Substitutions in a minibinder against a Bacillus IS3 family transposase

The target was an IS3 family transposase from Bacillus: MCELQIQAIIRKKRRSHTGKPSRIFENLLDRQFQNRFFNEAFVTDITYISTSGGFRYVSVIQDLYNNEIVAWKLSKKMTYSLDTIALLKEKRNVYGCILHSDQGYQYTSHDYIKELAHLGIHGSHSRKGNCHDNACIESFFSHFKSECVYLNIFETDNELNERIENYIYFYNYQRFQKKLSHVAPIEYRCQMAA

The starting minibinder was: MLEEEAERVASLFDGDEDKKEFAKSGFFALYLEVRDLRRRNYSPRAVRRFRKALRRIYLNFKARGFSDEEFFRFVRKALEILRARR

Co-folded model of the target and the binder:
């Protein structure tokens, strides 16, 4: 595809409105991304990875307290955050927490909404066009792609899964963040607990 | 429903089940790229990122045996559908 064809497609993009999600949650974060307590509020999002075997999807859940990546799942299908929520439940007490996402298809589905209600999780959706609510998890994906995904060629799903696990370990235990006073997420949590 | 929209794009490749399944997967990847473009209000930086992503998706389609014309038809149909969404 030549550059002019790409530009023509981009330039023909107009404001259009379609789609009827099953339910839209109120934005429970509403500019309060900072000063969250441990286990109080999580953000979830999904990205994709190109592999030799096709596209793969990575769903992630992040604690807004310290930017820790608490749960993640690799899948061949963009369906579904429910597996990732199950992994979050294994690691954290989720009853009463906020789980924030954008208004993507996977986060407005009946099954998603039903599961949040079942677990006592308060769903939260970003307002349309508001990118500030997701800034931390978007930053994680940016680092993840530039520091792990784009530097490697993945031949098997097992290889990719191991590499993601190793990267998330690095991110949580070793990657210093200025917002956390130049320590990694796990160290930040441990210092504040002490 | 996004799954129904993926099926509409996949129907461009009726008669080739491997291409149909790959096109459905590619539609979801493109959906995420358009979502990211919208999140950034089509800023020049977001547009540059989108172009790079589209080139990577193109290379994935070529590796699976899609012709240039087949990929162009896929993108045009997919973007038509995604433009109709919010």
């Amino acid at each position: 595809m030549c550059e002019l064809q790409i530009q023509a497609i981009i330039r023909k993009k107009r404001r259009s409105h379609t789609g009827k999600p099953s339910r839209i949650f109120e934005n429970l974060l509403d500019r309060q991304f900072q000063n969250r307590f441990f286990n109080e509020a999580f953000v979830t999002d999904i990205t994709y990875i190109s592999t030799s075997g096709g596209f793969r999807y990575v769903s992630v859940i992040q604690d807004l307290y310290n930017n820790e990546i608490v749960a993640w799942k690799l899948s061949k299908k963009m369906t579904y955050s429910l597996d990732t929520i199950a992994l979050l439940k294994e690691k954290r007490n989720v009853y009463g927490c906020i789980l924030h996402s954008d208004q993507g298809y996977q986060y407005t589905s009946h099954d998603y909404i039903k599961e949040l209600a079942h677990l006592g999780i308060h769903g939260s959706h970003s307002r349309k066009g508001n990118c500030h609510d997701n800034a931390c998890i978007e930053s994680f994906f940016s680092h993840f792609k530039s520091e792990c995904v784009y530097l490697n060629i993945f031949e098997t799903d097992n290889e990719l899964n191991e590499r993601i696990e190793n990267y998330i370990y690095f991110y949580n235990y070793q990657r210093f963040q200025k917002k956390l006073s130049h320590v990694a997420p796990i160290e930040y949590r441990c210092q504040m607990a002490a | 429903m996004l799954e129904e929209e993926a099926e509409r794009v996949a129907s461009l490749f009726d008669g080739d089940e491997d291409k149909k399944e790959f096109a459905k997967s590619g539609f979801f990847a493109l959906y995420l790229e358009v979502r990211d473009l919208r999140r950034r209000n089509y800023s020049p930086r977001a547009v540059r990122r989108f172009r790079k992503a589209l080139r990577r998706i193109y290379l994935n389609f070529k590796a699976r045996g899609f012709s240039d014309e087949e990929f162009f038809r896929f993108v045009r149909k997919a973007l038509e559908i995604l433009r109709a969404r919010r």

All structures and binding outcomes described here were computed, and none was measured in an assay.

1. Y31K left the binder's predicted hold on the target tighter than that of the starting design. On helix 2, the tyrosine had rested against target M78 and hydrogen-bonded to the backbone of target Y105, whereas the lysine found no lasting partner. Elsewhere, binder V34 reached target I9 and binder L79 reached target Q5, while binder L32 left target I46. These shifts did not clearly explain the gain. The mutant became the baseline.

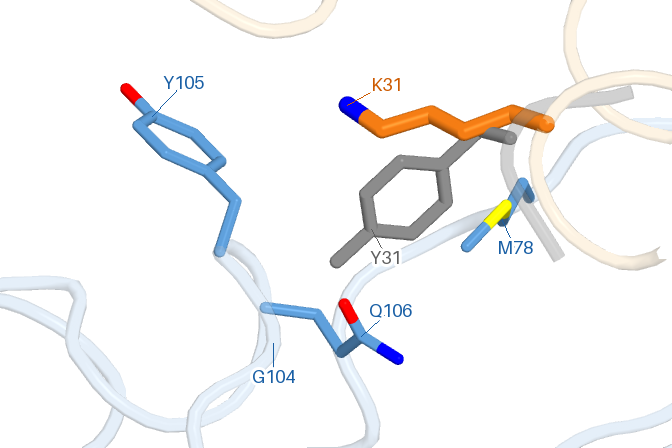
Y31K, with the old side chain in gray, the new one in orange, and target M78, G104, Y105 and Q106 in blue. Throughout, dashed lines are the polar contacts of just the one model drawn; the description keeps to bonds found in a majority of the models.

2. Engineered into the baseline, N41L+R56E+N60Q tightened predicted binding. On helix 3, Q60 kept the asparagine's contacts with target S50 and F55 and added a hydrogen bond to the backbone of target T51, plausibly because glutamine reaches one carbon farther. Binder E56 gave up the arginine's contact with target Y150, and position 41 had no stable partner before or after. No substitution could be credited alone, and all three were carried forward.

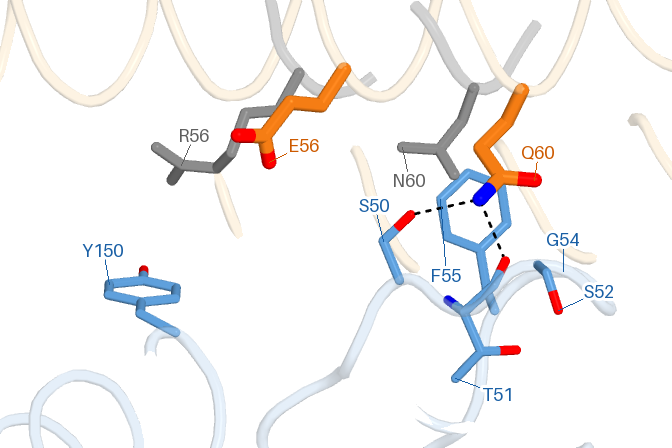
N60Q and R56E with target S50, T51, F55 and Y150.

3. Relative to the baseline, S25A+R83E+R86Q lowered predicted affinity. Binder A25 gained contact with target F55, and binder E83 formed a salt bridge with target K12. However, position 86 lost target R15, binder A29 lost its backbone hydrogen bond to target Y57, and binder L32 slipped off target I46. These losses may have outweighed the new charge pair, and the mutant was dropped.

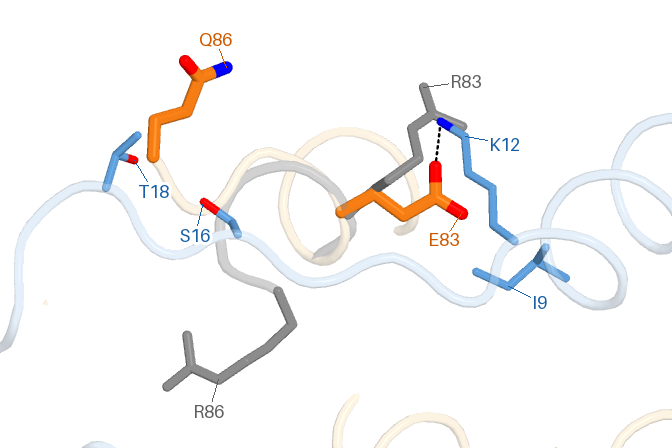
R86Q and R83E with target I9, K12, S16 and T18, the old binder superimposed on the new pose.

4. F28Y left the modelled hold on the target about as it was. Either ring lay against target Y57 and M78, so the added hydroxyl appeared to bring neither a useful bond nor a clash. The baseline kept F28.

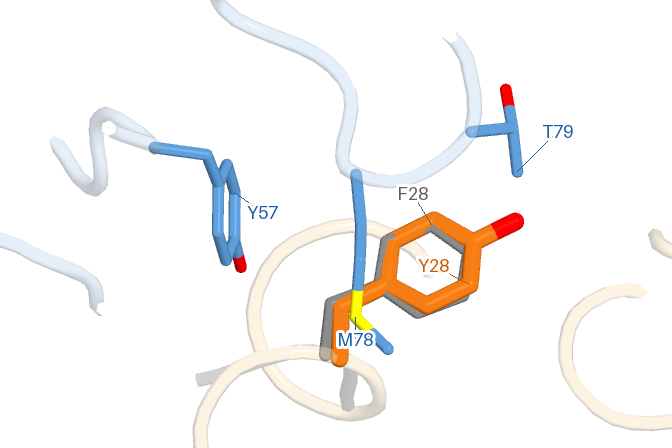
F28Y beside target Y57, M78 and T79.

5. Introduced into the baseline, E33I loosened predicted binding. The isoleucine on helix 2 still touched target Y48 but could not reproduce the glutamate's hydrogen bond to it. Binder E56 bonded to that tyrosine instead, apparently without making up the loss, and binder V47 parted from target I10. The result suggested that position 33 needed a polar tip as well as bulk, and E33 stayed.

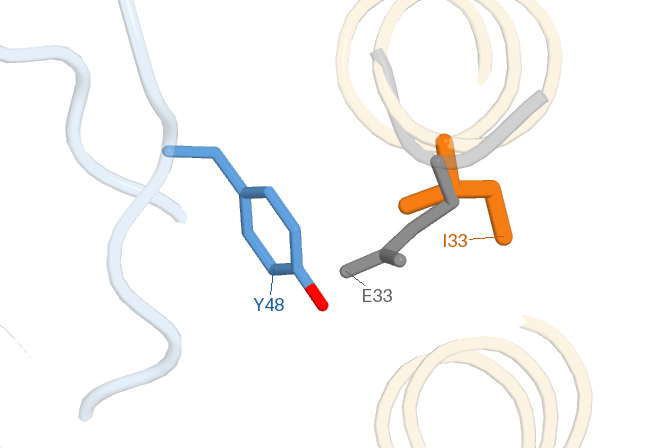
E33I beside target Y48.

6. M1S kept computed affinity near the baseline. The binder's first residue only grazed target Y105 as either methionine or serine, so there was probably little to lose. The substitution was not adopted.

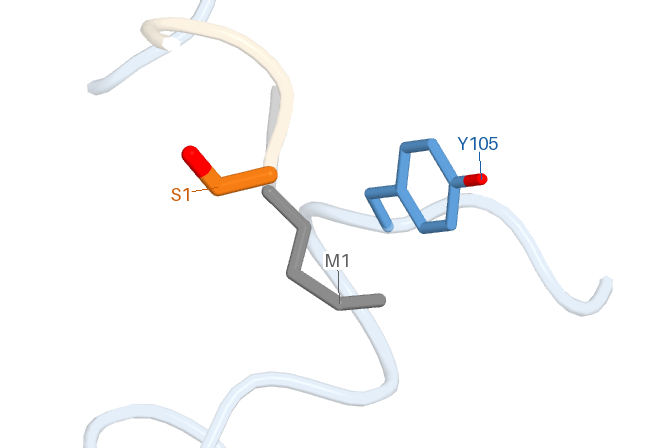
M1S with target Y105.

7. L32G left the predicted hold on the target far looser. From helix 2, the leucine had nestled among target I46, T47, Y48, Y57 and M78. The mutant could not be placed reliably on the target, so its contacts were unknown. Glycine probably emptied this largely hydrophobic site, and its flexibility may also have weakened the helix. L32 was retained.

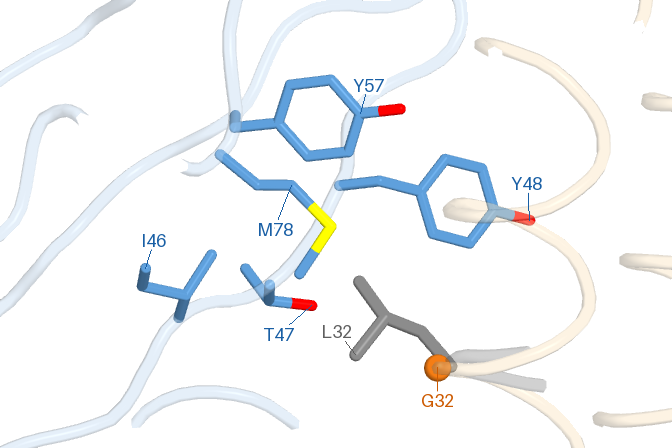
L32G with target I46, T47, Y48, Y57 and M78.

8. Built into the baseline, E5Q roughly preserved predicted binding. The glutamine on helix 1 settled against target Y105, which the glutamate had only brushed, and binder F71 reached target M1. The extra contact brought no clear benefit, and the baseline stood.

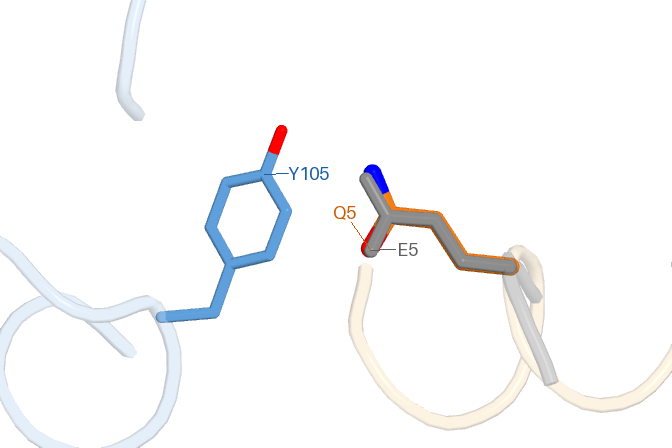
E5Q beside target Y105.

9. R85H kept expected affinity at about the baseline level. The arginine near the binder's C terminus had lain against target Y105 and hydrogen-bonded to it, while the histidine made no persistent contact. A bond from a flexible tail may have been worth little, since fixing a tail in place costs entropy. R85 stayed.

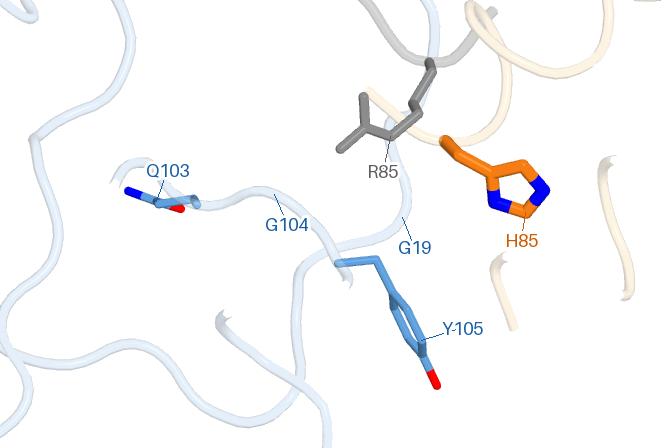
R85H with target G19, Q103, G104 and Y105.

10. E33L+R35V+R86W left the computed hold much looser. Binder R35 had formed salt bridges with target D45 and D102 and a hydrogen bond to the backbone of target I46, none of which a short, uncharged valine could supply. Binder L33 lacked the hydrogen bond to target Y48, and binder W86 lost the contact with target R15. Removing polar partners from helix 2 was the likeliest cause, although the share of each substitution was unresolved. The mutant was discarded.

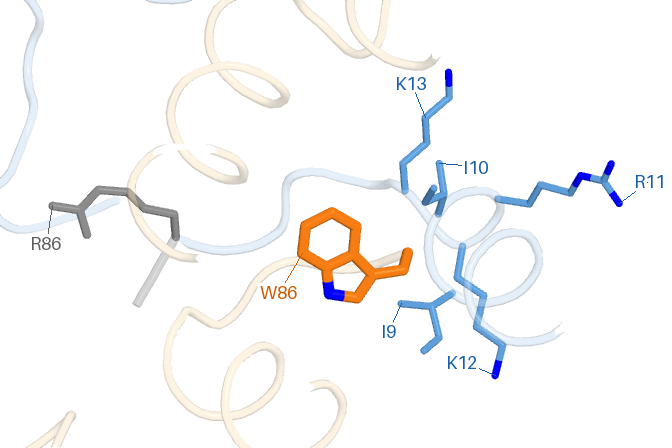
R86W with target I9 through K13, the old binder superimposed on the new pose.

11. Against the baseline, R51Q+Q60E+R83Q sharply lowered predicted affinity. Binder position 51 lost its salt bridge with target E3 and its contact with target I6. Binder E60 stayed on target F55 but no longer bonded to target S50 or T51, perhaps because a carboxylate, unlike an amide, cannot donate hydrogen bonds. Binder Q83 only skimmed target I9 and K12. Any of these changes could have contributed, and none was kept.

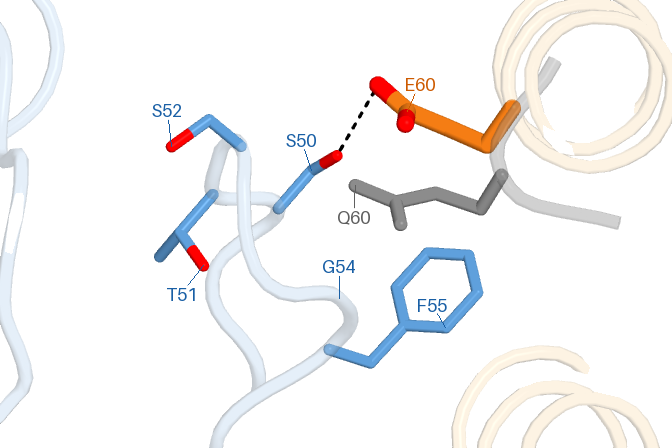
Q60E with target S50, T51, S52, G54 and F55.

12. Engineered into the baseline, the reversion K31Y tightened modelled binding. The lysine had scarcely reached target Y105, whereas the tyrosine again bonded to that residue's backbone and leaned on target M78. Binder L2 also met target M78, although binder L32 left target I46. The opposite substitution had been favored in mutant 1, so these contacts could not explain both results. The preference may have depended on the intervening substitutions, or reflected uncertainty in the predictions. This mutant became the baseline.

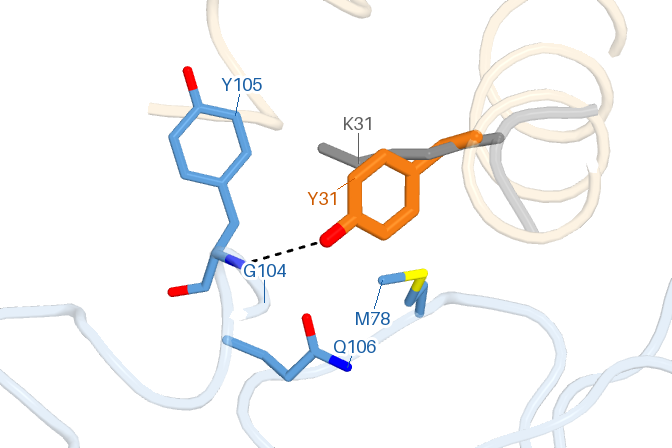
K31Y with target M78, G104, Y105 and Q106.

13. F28Y, now in the presence of binder Y31, left the predicted hold essentially unchanged. As in mutant 4, both rings contacted target Y57 and M78, suggesting that the hydroxyl mattered little in either setting. F28 again stayed.

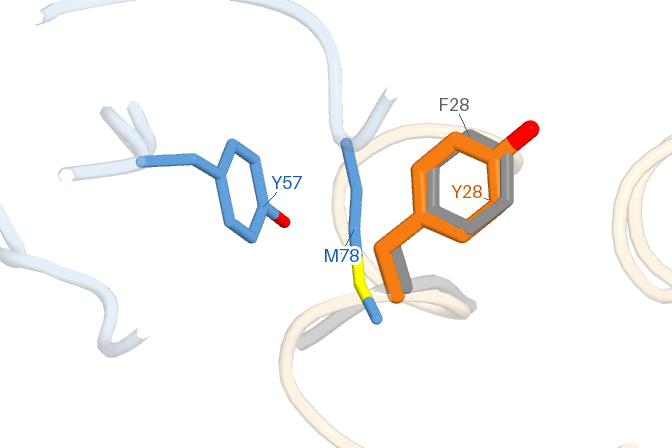
F28Y beside target Y57 and M78.

14. Placed in the baseline, L32V+R64K+R83Y loosened predicted binding. The shorter valine kept target Y48 and M78 but no longer reached target T47 or Y57. Binder K64 lost the arginine's hydrogen bonds to the backbone of target S52 and G53, and position 83 traded target A8 and I9 for I10 and K13. The salt bridge from binder R51 to target E3 also disappeared. Poorer filling and lost polar bonds plausibly outweighed new packing elsewhere, though no single cause was isolated. The baseline stood.

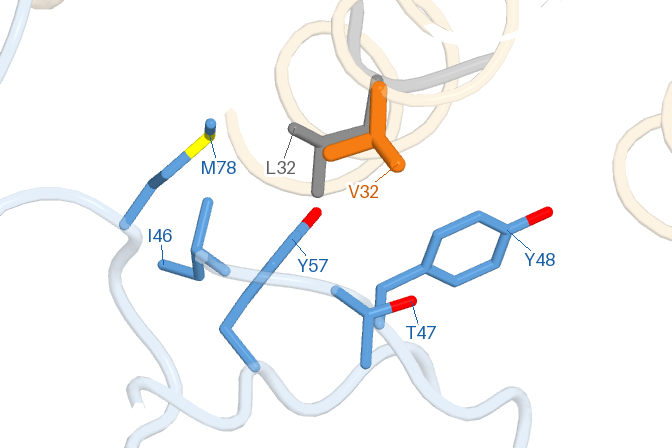
L32V with target I46, T47, Y48, Y57 and M78.

15. V75L kept computed affinity close to the baseline. The valine on helix 4 had made no lasting target contact, and the longer leucine only just reached target C2, suggesting a peripheral position. The substitution was not carried forward.

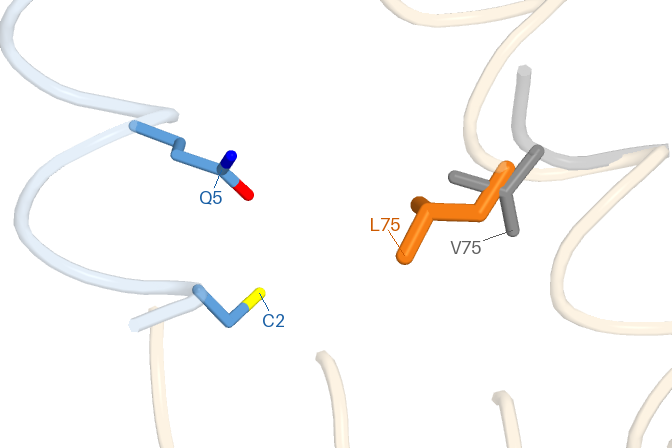
V75L with target C2 and Q5.

16. L32M+R51Q+L54N left the predicted hold far looser. Binder M32 kept all the leucine's partners and added target I46, so the contacts pointed more toward helix 3. There, Q51 lost the salt bridge with target E3, while the polar N54 lost target C2 and sat against the hydrophobic target I6. R51Q had also accompanied a large drop in mutant 11, but was never tested alone. The mutant was set aside.

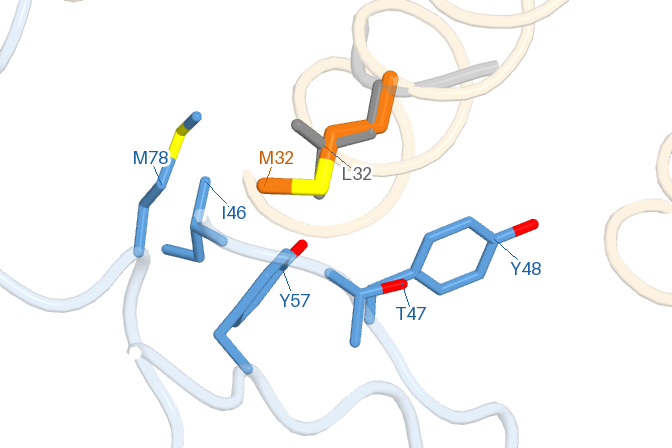
L32M with target I46, T47, Y48, Y57 and M78.

The best design was mutant 12, which differed from the start by N41L+R56E+N60Q and was predicted to bind far better: MLEEEAERVASLFDGDEDKKEFAKSGFFALYLEVRDLRRRLYSPRAVRRFRKALREIYLQFKARGFSDEEFFRFVRKALEILRARR

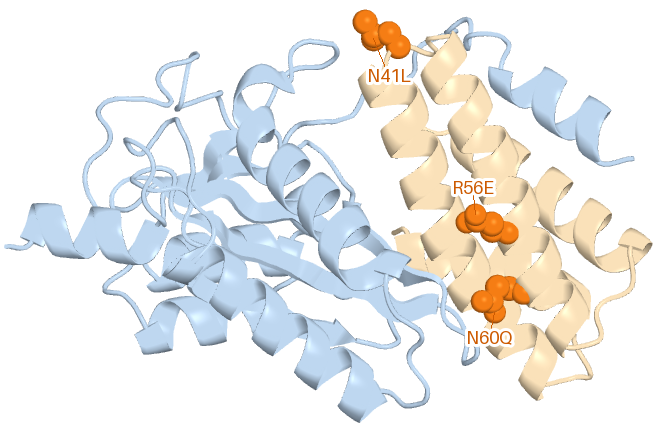
The final complex, with the target in pale blue, the binder in pale orange and the side chains that differ from the start as orange spheres.

On binder helix 2, the predictions favored a hydrophobic center flanked by polar partners. Leucine at 32 filled the site around target Y48, Y57 and M78, with either phenylalanine or tyrosine at 28 beside it. Glutamate at 33 hydrogen-bonded to target Y48, and arginines at 35, 39 and 40 met the acidic patch of target D45, D102 and E138, although 39 and 40 were never varied. Tyrosine was preferred at 31 only in the later background.

On helix 3, the favored design placed arginine at 51 against target E3, leucine at 54 against target C2 and I6, and hydrogen-bond donors, glutamine at 60 and arginine at 64, along the target loop from S50 to G53. These preferences were inferred from combined substitutions, whereas single substitutions at binder positions 1, 5, 75 and 85 made little difference. Overall, the predictions favored avoiding small side chains at 32 and purely hydrophobic ones at 33 and, less certainly, avoiding loss of positive charge at 35 or 51, a polar residue at 54 or an acid at 60.